User: The target is a peptidylprolyl isomerase from green plants, and the binder is an 86-residue minibinder. What is the site like?

Target: MIGLLFGVSSAVTGAFEAEGAGLPPEEKPRLCDNSCEKELLKVPMVTTESGLQYKDIKVGQGPSPPVGFQVAANYVAMVPSGQIFDSSLEKGQVYIFRVGSGQVIKGLDEGILSMKVGGKRRLYIPGSLAFPKGLNSAPGRPRVAPSSPVVFDVSLEYVPGLDIEEE

Starting binder: MSVEEFVDEFITLLERAVIKGIGPLPMSEENLEDFLDFLKENRDKISPEQLKKFLERMEKIVEAYEKEEGKDFLEEMKKILDFLEQ

Folding the sequences together gives this model.
């Protein structure tokens, strides 16, 4: 009689998504998982006139946000080693700001303006367009050295008040 | 959108960052420098009543942040406060 030991597993796996949410996180949430990282190797790098570089992980279907519109975006910010120093996913809420209006670092402002709603992009932001004076370390987060380049994975979730046009 | 609406919105972002503890990222001290320049260029478009309200809000933000780290960010916020006090 073998089934006596392991009835416990069904209770642990009940509501599979809830079980995952109730376990200690093994990794910080990311916008680009291992399969995404492999696909990015094949994506051509785009370099803009400012020196901002990016790779589209997913091209969105909606319009690009006009300058001065509010956008709702998720992001994961990393130092060049890949260690996360900030994340909207860890904060549990989308970041809402007015794009192209100087409410966020220059590289993120520029990088979002050419995205389309529903898109996901990796931004390779030179230090002059990111945090020129750097960022001090905090518990569980690395220091960002002055003028260090940073990497932002960005998902453009929504542009309030902008309807998707079909043409 | 009006100058007063833009200023209100920017200060709301700072309130969320500092008072609600979400943190200032991905805003940097350069964003605050540019905001101060915007205030200086548009001073005449802000009513005295609104200036007083913005001043009171910035005072609370600066007081809350002085208990935290981030010397460059605090320095730029103090410049904004000093401007509003004039």

Reply: The site spans strands, loops and helical positions, mixing aromatic and aliphatic side chains with exposed backbone and several lysines and arginines. All structures and outcomes here are computed predictions, not laboratory measurements. Each mutant is compared with the baseline, the best design so far.

User: What does P26K/M27A do?

Reply: This mutant is predicted to bind far worse, with no reliable placement on the target. In the baseline, the binder's loop residue P26 nestles among target Y75, Y95, V104, L108 and F152 and shares a backbone hydrogen bond with I105, while binder M27 only grazes the surface. Lysine probably suits that hydrophobic pocket poorly, though the two edits cannot be separated.

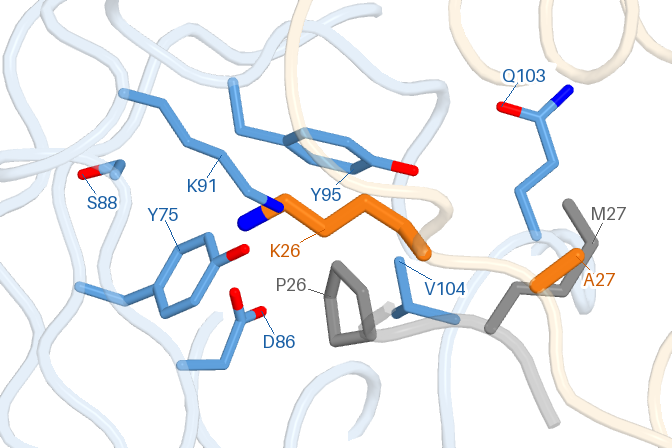
P26K/M27A is overlaid on the baseline pose near target Y75, Y95 and V104, with old side chains gray, new ones orange and target residues blue. Dashes in these pictures mark polar contacts in a single prediction; the text counts only contacts that most of the models share.

User: What about E29R?

Reply: It is predicted to impair binding severely. E29, in the binder's second helix, rests against target K133. Arginine would bring two positive charges together, a plausible cause, but the mutant has no dependable pose to confirm it.

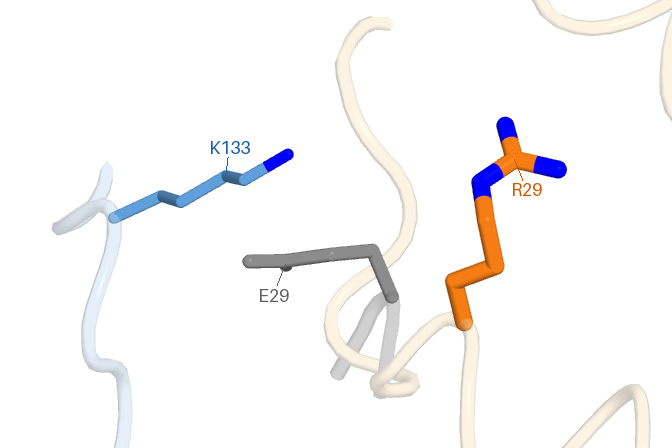
E29R is overlaid on the baseline pose beside target K133.

User: And N31I/D72N?

Reply: The pair is predicted to bind far worse, and its position becomes uncertain. N31, in the binder's second helix, hydrogen-bonds to the backbone of target G102 and V104, which an isoleucine side chain cannot do. The binder's loop residue D72 lies against target K133, so removing its charge may contribute too.

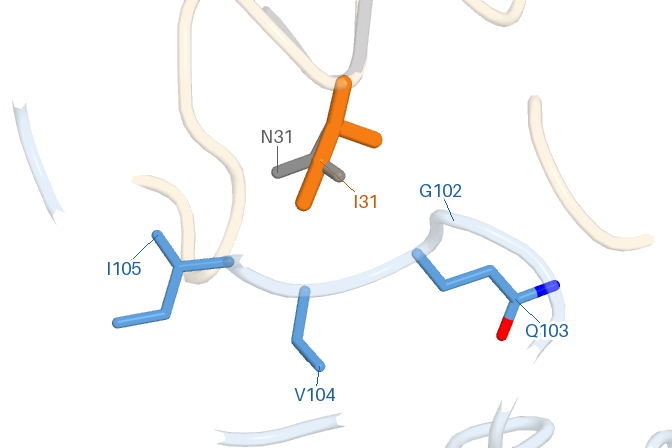
N31I is overlaid on the baseline pose near target G102 through I105.

User: How does P24S/E29M/D72E fare?

Reply: It is predicted to impair binding greatly, leaving no convincing complex. The binder's loop residue P24 has no consistent contact beforehand, while E29 and D72 both touch target K133. A looser loop or disturbed packing around that lysine could be responsible.

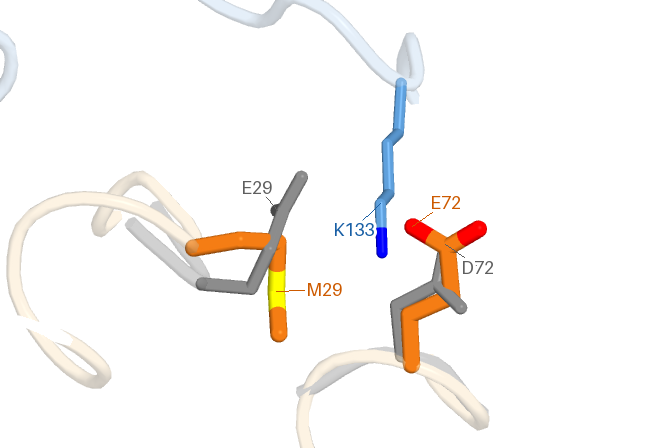
E29M/D72E is overlaid on the baseline pose beside target K133.

User: What happens with F6R?

Reply: This mutant is predicted to bind better and becomes the baseline. Direct contacts do not explain why: in the binder's first helix, phenylalanine skims target S101 and Q103, and arginine skims only S101. The effect may be indirect, as binder E9 gains a hydrogen bond to target Q70, binder E29 gains one to the target K133 backbone, and binder M27 settles against target Q103. Contacts with target K91 and F85 are lost.

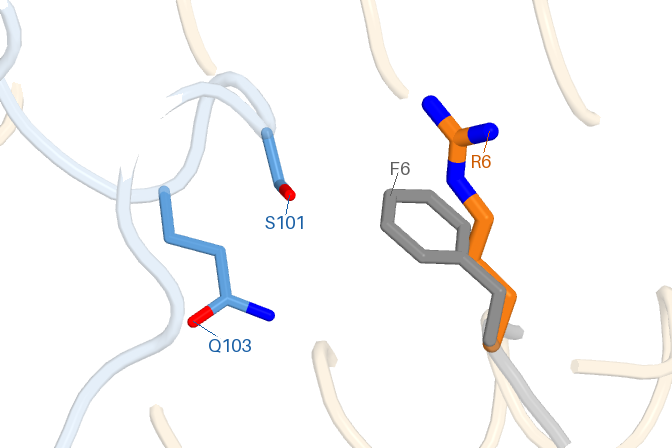
F6R is shown near target S101 and Q103.

User: What does M27Q do?

Reply: It is predicted to bind far worse. This binder loop position trades packing against target Q103 for a hydrogen bond to its backbone. Meanwhile, binder E9 loses its bond to target Q70, and binder E30 leaves target P132. The new bond apparently fails to repay those losses.

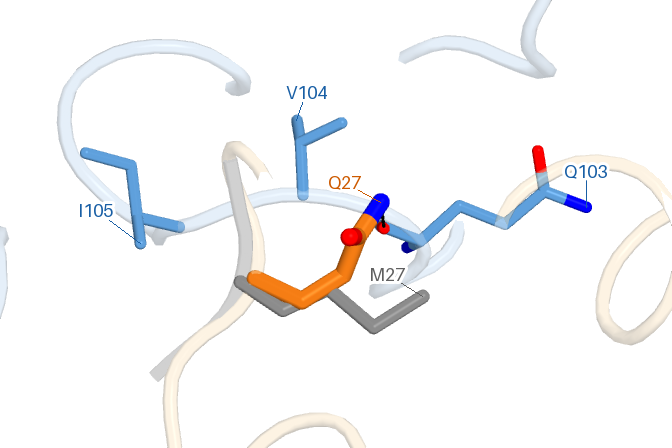
M27Q is shown near target Q103, V104 and I105.

User: How about S28L/N31F?

Reply: These edits are predicted to impair binding severely, and no trustworthy pose emerges. In the baseline, the binder's loop residue S28 meets target F131, and binder N31 bonds to the backbone of target G102 and V104. Both replacements are bulkier and nonpolar, so crowding and lost hydrogen bonds are reasonable suspects.

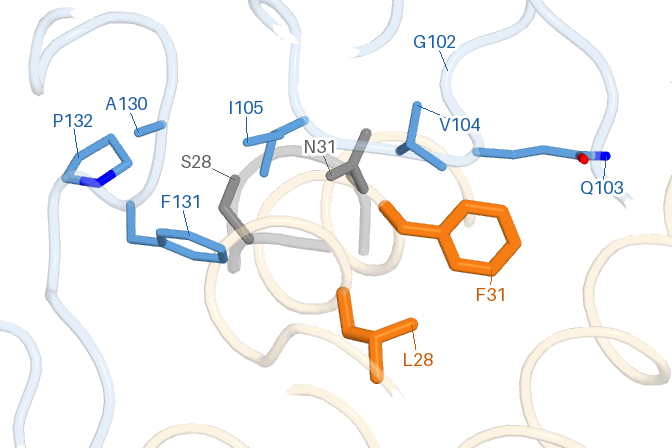
S28L/N31F is overlaid on the baseline pose near target G102, V104 and F131.

User: And S28K/G70Y/D72Q?

Reply: This mutant is predicted to bind far worse and cannot be placed reliably. Besides altering the contact with target F131, it changes a well-connected binder loop. The G70 backbone bonds to target R141, while binder D72 touches target L135, bonds to the N136 backbone and forms a salt bridge with R141. Glutamine cannot keep that charge pairing, although any of the edits could matter.

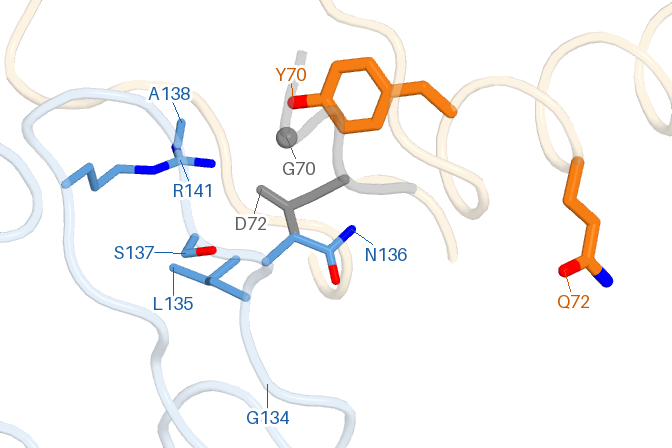
G70Y/D72Q is overlaid on the baseline pose near target L135, N136 and R141.

User: What comes of L25G/G70P?

Reply: The pair is predicted to improve binding, and both edits join F6R in the baseline. Binder loop position 25 makes only glancing contact before and after. Position 70 exchanges its backbone hydrogen bond for packing against target N136, A138 and R141. Binder E33 also gains a salt bridge with target K133, though binder M27 loses its packing on target Q103. Proline may steady its loop while glycine lets the other adjust, but neither edit is tested alone.

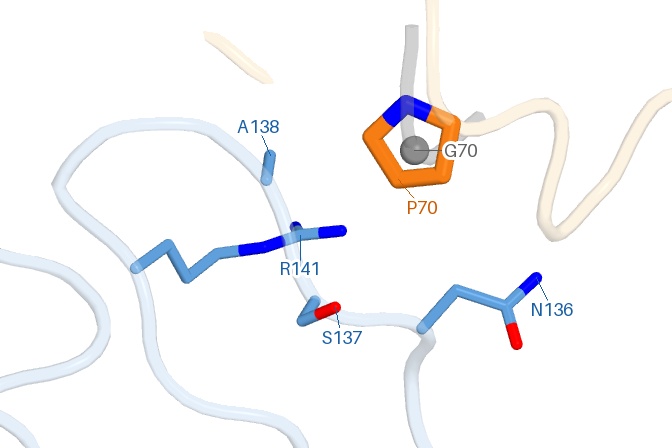
G70P is shown near target N136, S137, A138 and R141.

User: What about M1W/F10N?

Reply: It is predicted to bind far worse, with no credible bound arrangement. The binder's terminal M1 normally leans on target R98, and F10, in its first helix, on target Q103. Tryptophan may be too bulky, or asparagine may remove packing that supports the interface or the helix.

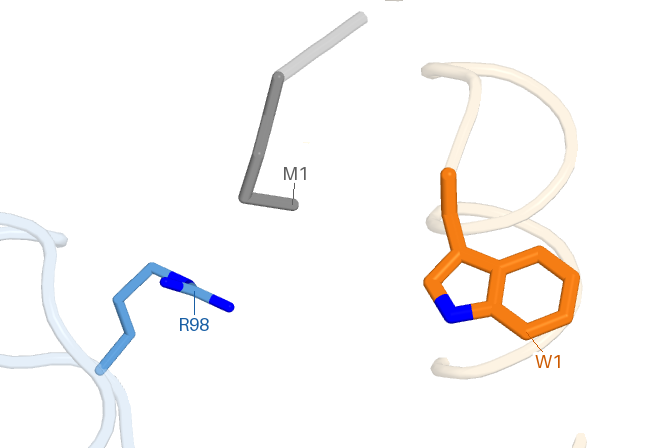
M1W is overlaid on the baseline pose beside target R98.

User: What does D72N do by itself?

Reply: It is predicted to impair binding greatly. Binder D72 has a salt bridge with target R141, hydrogen bonds to N136 and contact with L135. Asparagine gives these up and lies against target K133, while nearby binder P70 and F73 lose contact with target A138 and L135, respectively. Since the two side chains are nearly the same size, the charged carboxylate probably holds this loop in place.

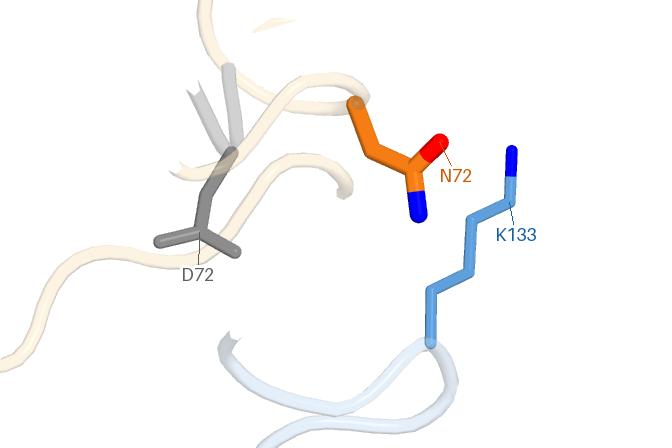
D72N is shown beside target K133, with the old binder overlaid on the new pose.

User: How does E9R/L13F/P24A compare?

Reply: It is predicted to bind about as well as the baseline, which stays in place. In the binder's first helix, position 9 swaps a salt bridge with target R98 for a close like charge, yet still packs there. Binder position 13 keeps target Q103 but loses Y95, while position 24 retains its backbone bond to that tyrosine. The salt bridge thus seems dispensable, unless the other edits compensate.

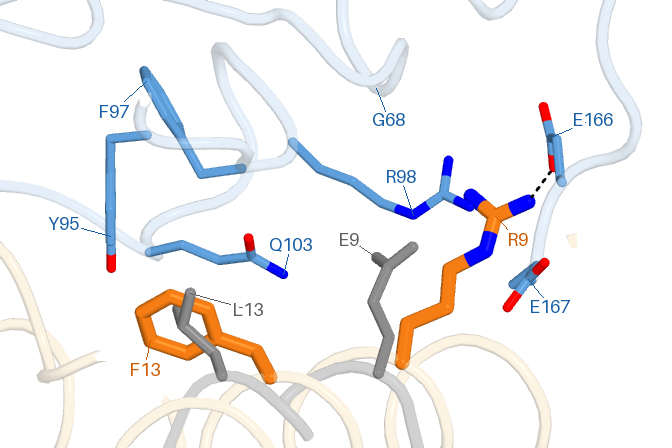
E9R/L13F is shown near target Y95, R98 and Q103.

User: And E9D/I22Y/E29A?

Reply: This mutant is predicted to bind better, so all three edits enter the baseline. The shorter binder D9 keeps the salt bridge with target R98 and the bond to Q103, but not the one to Q70. Binder loop residue Y22, like isoleucine, touches target Q93 and bonds through its backbone to K91. Binder A29 retreats to a faint contact with target K133. These contacts offer no clear reason for the gain.

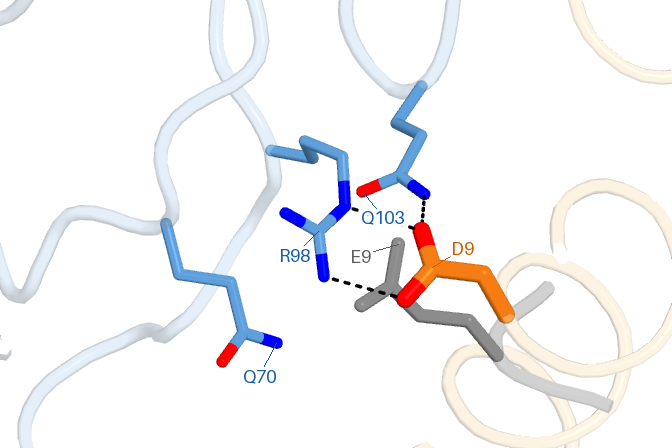
E9D is shown near target Q70, R98 and Q103.

User: What happens with D9S/G25F?

Reply: It is predicted to bind worse. Binder S9 still bonds to target Q103 but loses both packing and charge pairing with R98. Binder F25 and L13 gain packing on target Y95, while binder N31 loses its packing on target G102. Since the R9 mutant keeps touching target R98 and holds level, lost packing may matter more than lost charge, or the phenylalanine may shift the loop.

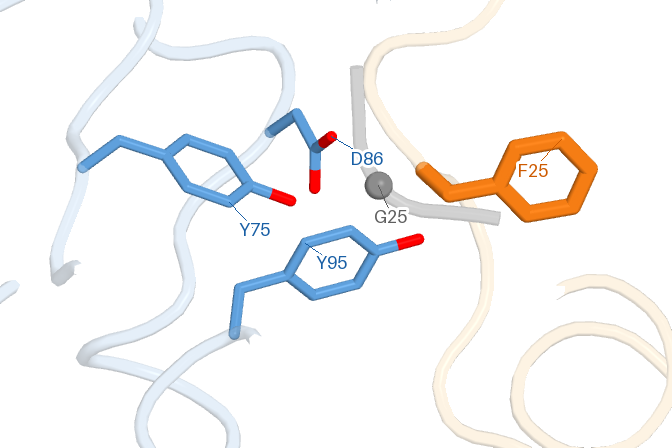
G25F is shown near target Y75, D86 and Y95.

User: What about D9E/P26G?

Reply: The pair is predicted to impair binding severely. Binder G26 keeps the backbone bond with target I105 but vacates the hydrophobic pocket. Hydrogen bonds to target K91, Y95 and I96 also disappear, despite new packing from binder L13 and R16. Binder E9 preserves the salt bridge and appears in earlier baselines, so losing the proline ring is the likelier cause.

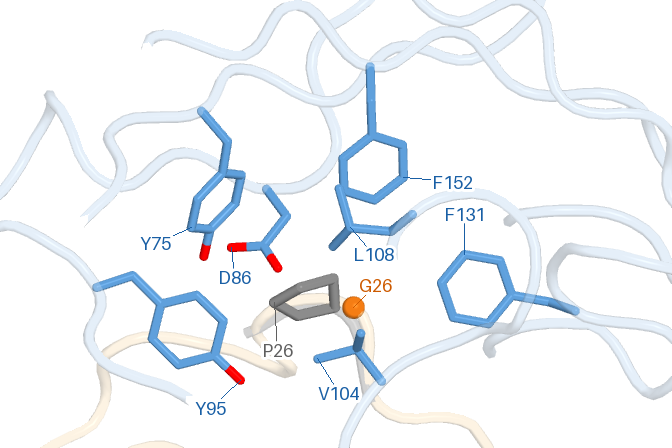
P26G is shown among target Y75, Y95, V104, L108 and F152.

User: Which design comes out best overall?

Reply: The one carrying F6R/E9D/I22Y/L25G/E29A/G70P is predicted to bind far better than the start, with a confidently modelled interface.

Its sequence: MSVEERVDDFITLLERAVIKGYGPGPMSAENLEDFLDFLKENRDKISPEQLKKFLERMEKIVEAYEKEEPKDFLEEMKKILDFLEQ

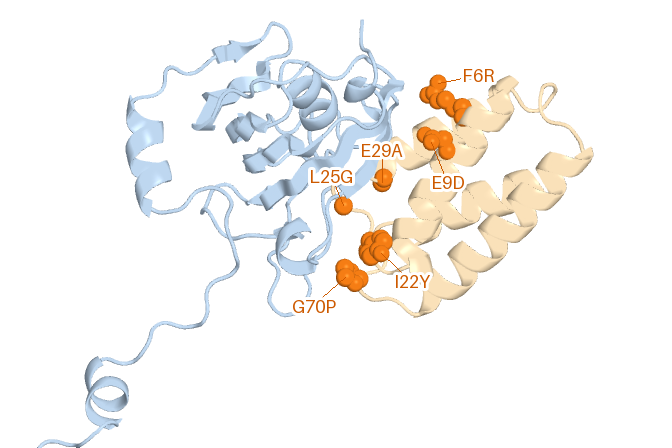
The whole final complex shows the target in pale blue and the binder in pale orange, with side chains that differ from the start as orange spheres.

User: What does this target want from a binder?

Reply: The predictions favor three anchors on the binder: proline at 26 to fill the hydrophobic pocket, asparagine at 31 to bond with the backbone of target G102 and V104, and aspartate at 72 to engage target N136 and R141. Only the aspartate is isolated by a single edit; the other two rest on contacts and combined edits.

Around these, they favor a binder residue at 9 that reaches target R98, hydrophobic side chains at 10 and 13 against target Q103, and a small serine at 28 beside target F131. On the binder, arginine is preferred to phenylalanine at 6, and methionine to glutamine at 27, while L25G/G70P and E9D/I22Y/E29A are favored as sets.

They argue against arginine at binder 29 beside target K133, large nonpolar groups at binder 31, neutralizing binder D72, and either emptying the proline's pocket or putting a charge in it.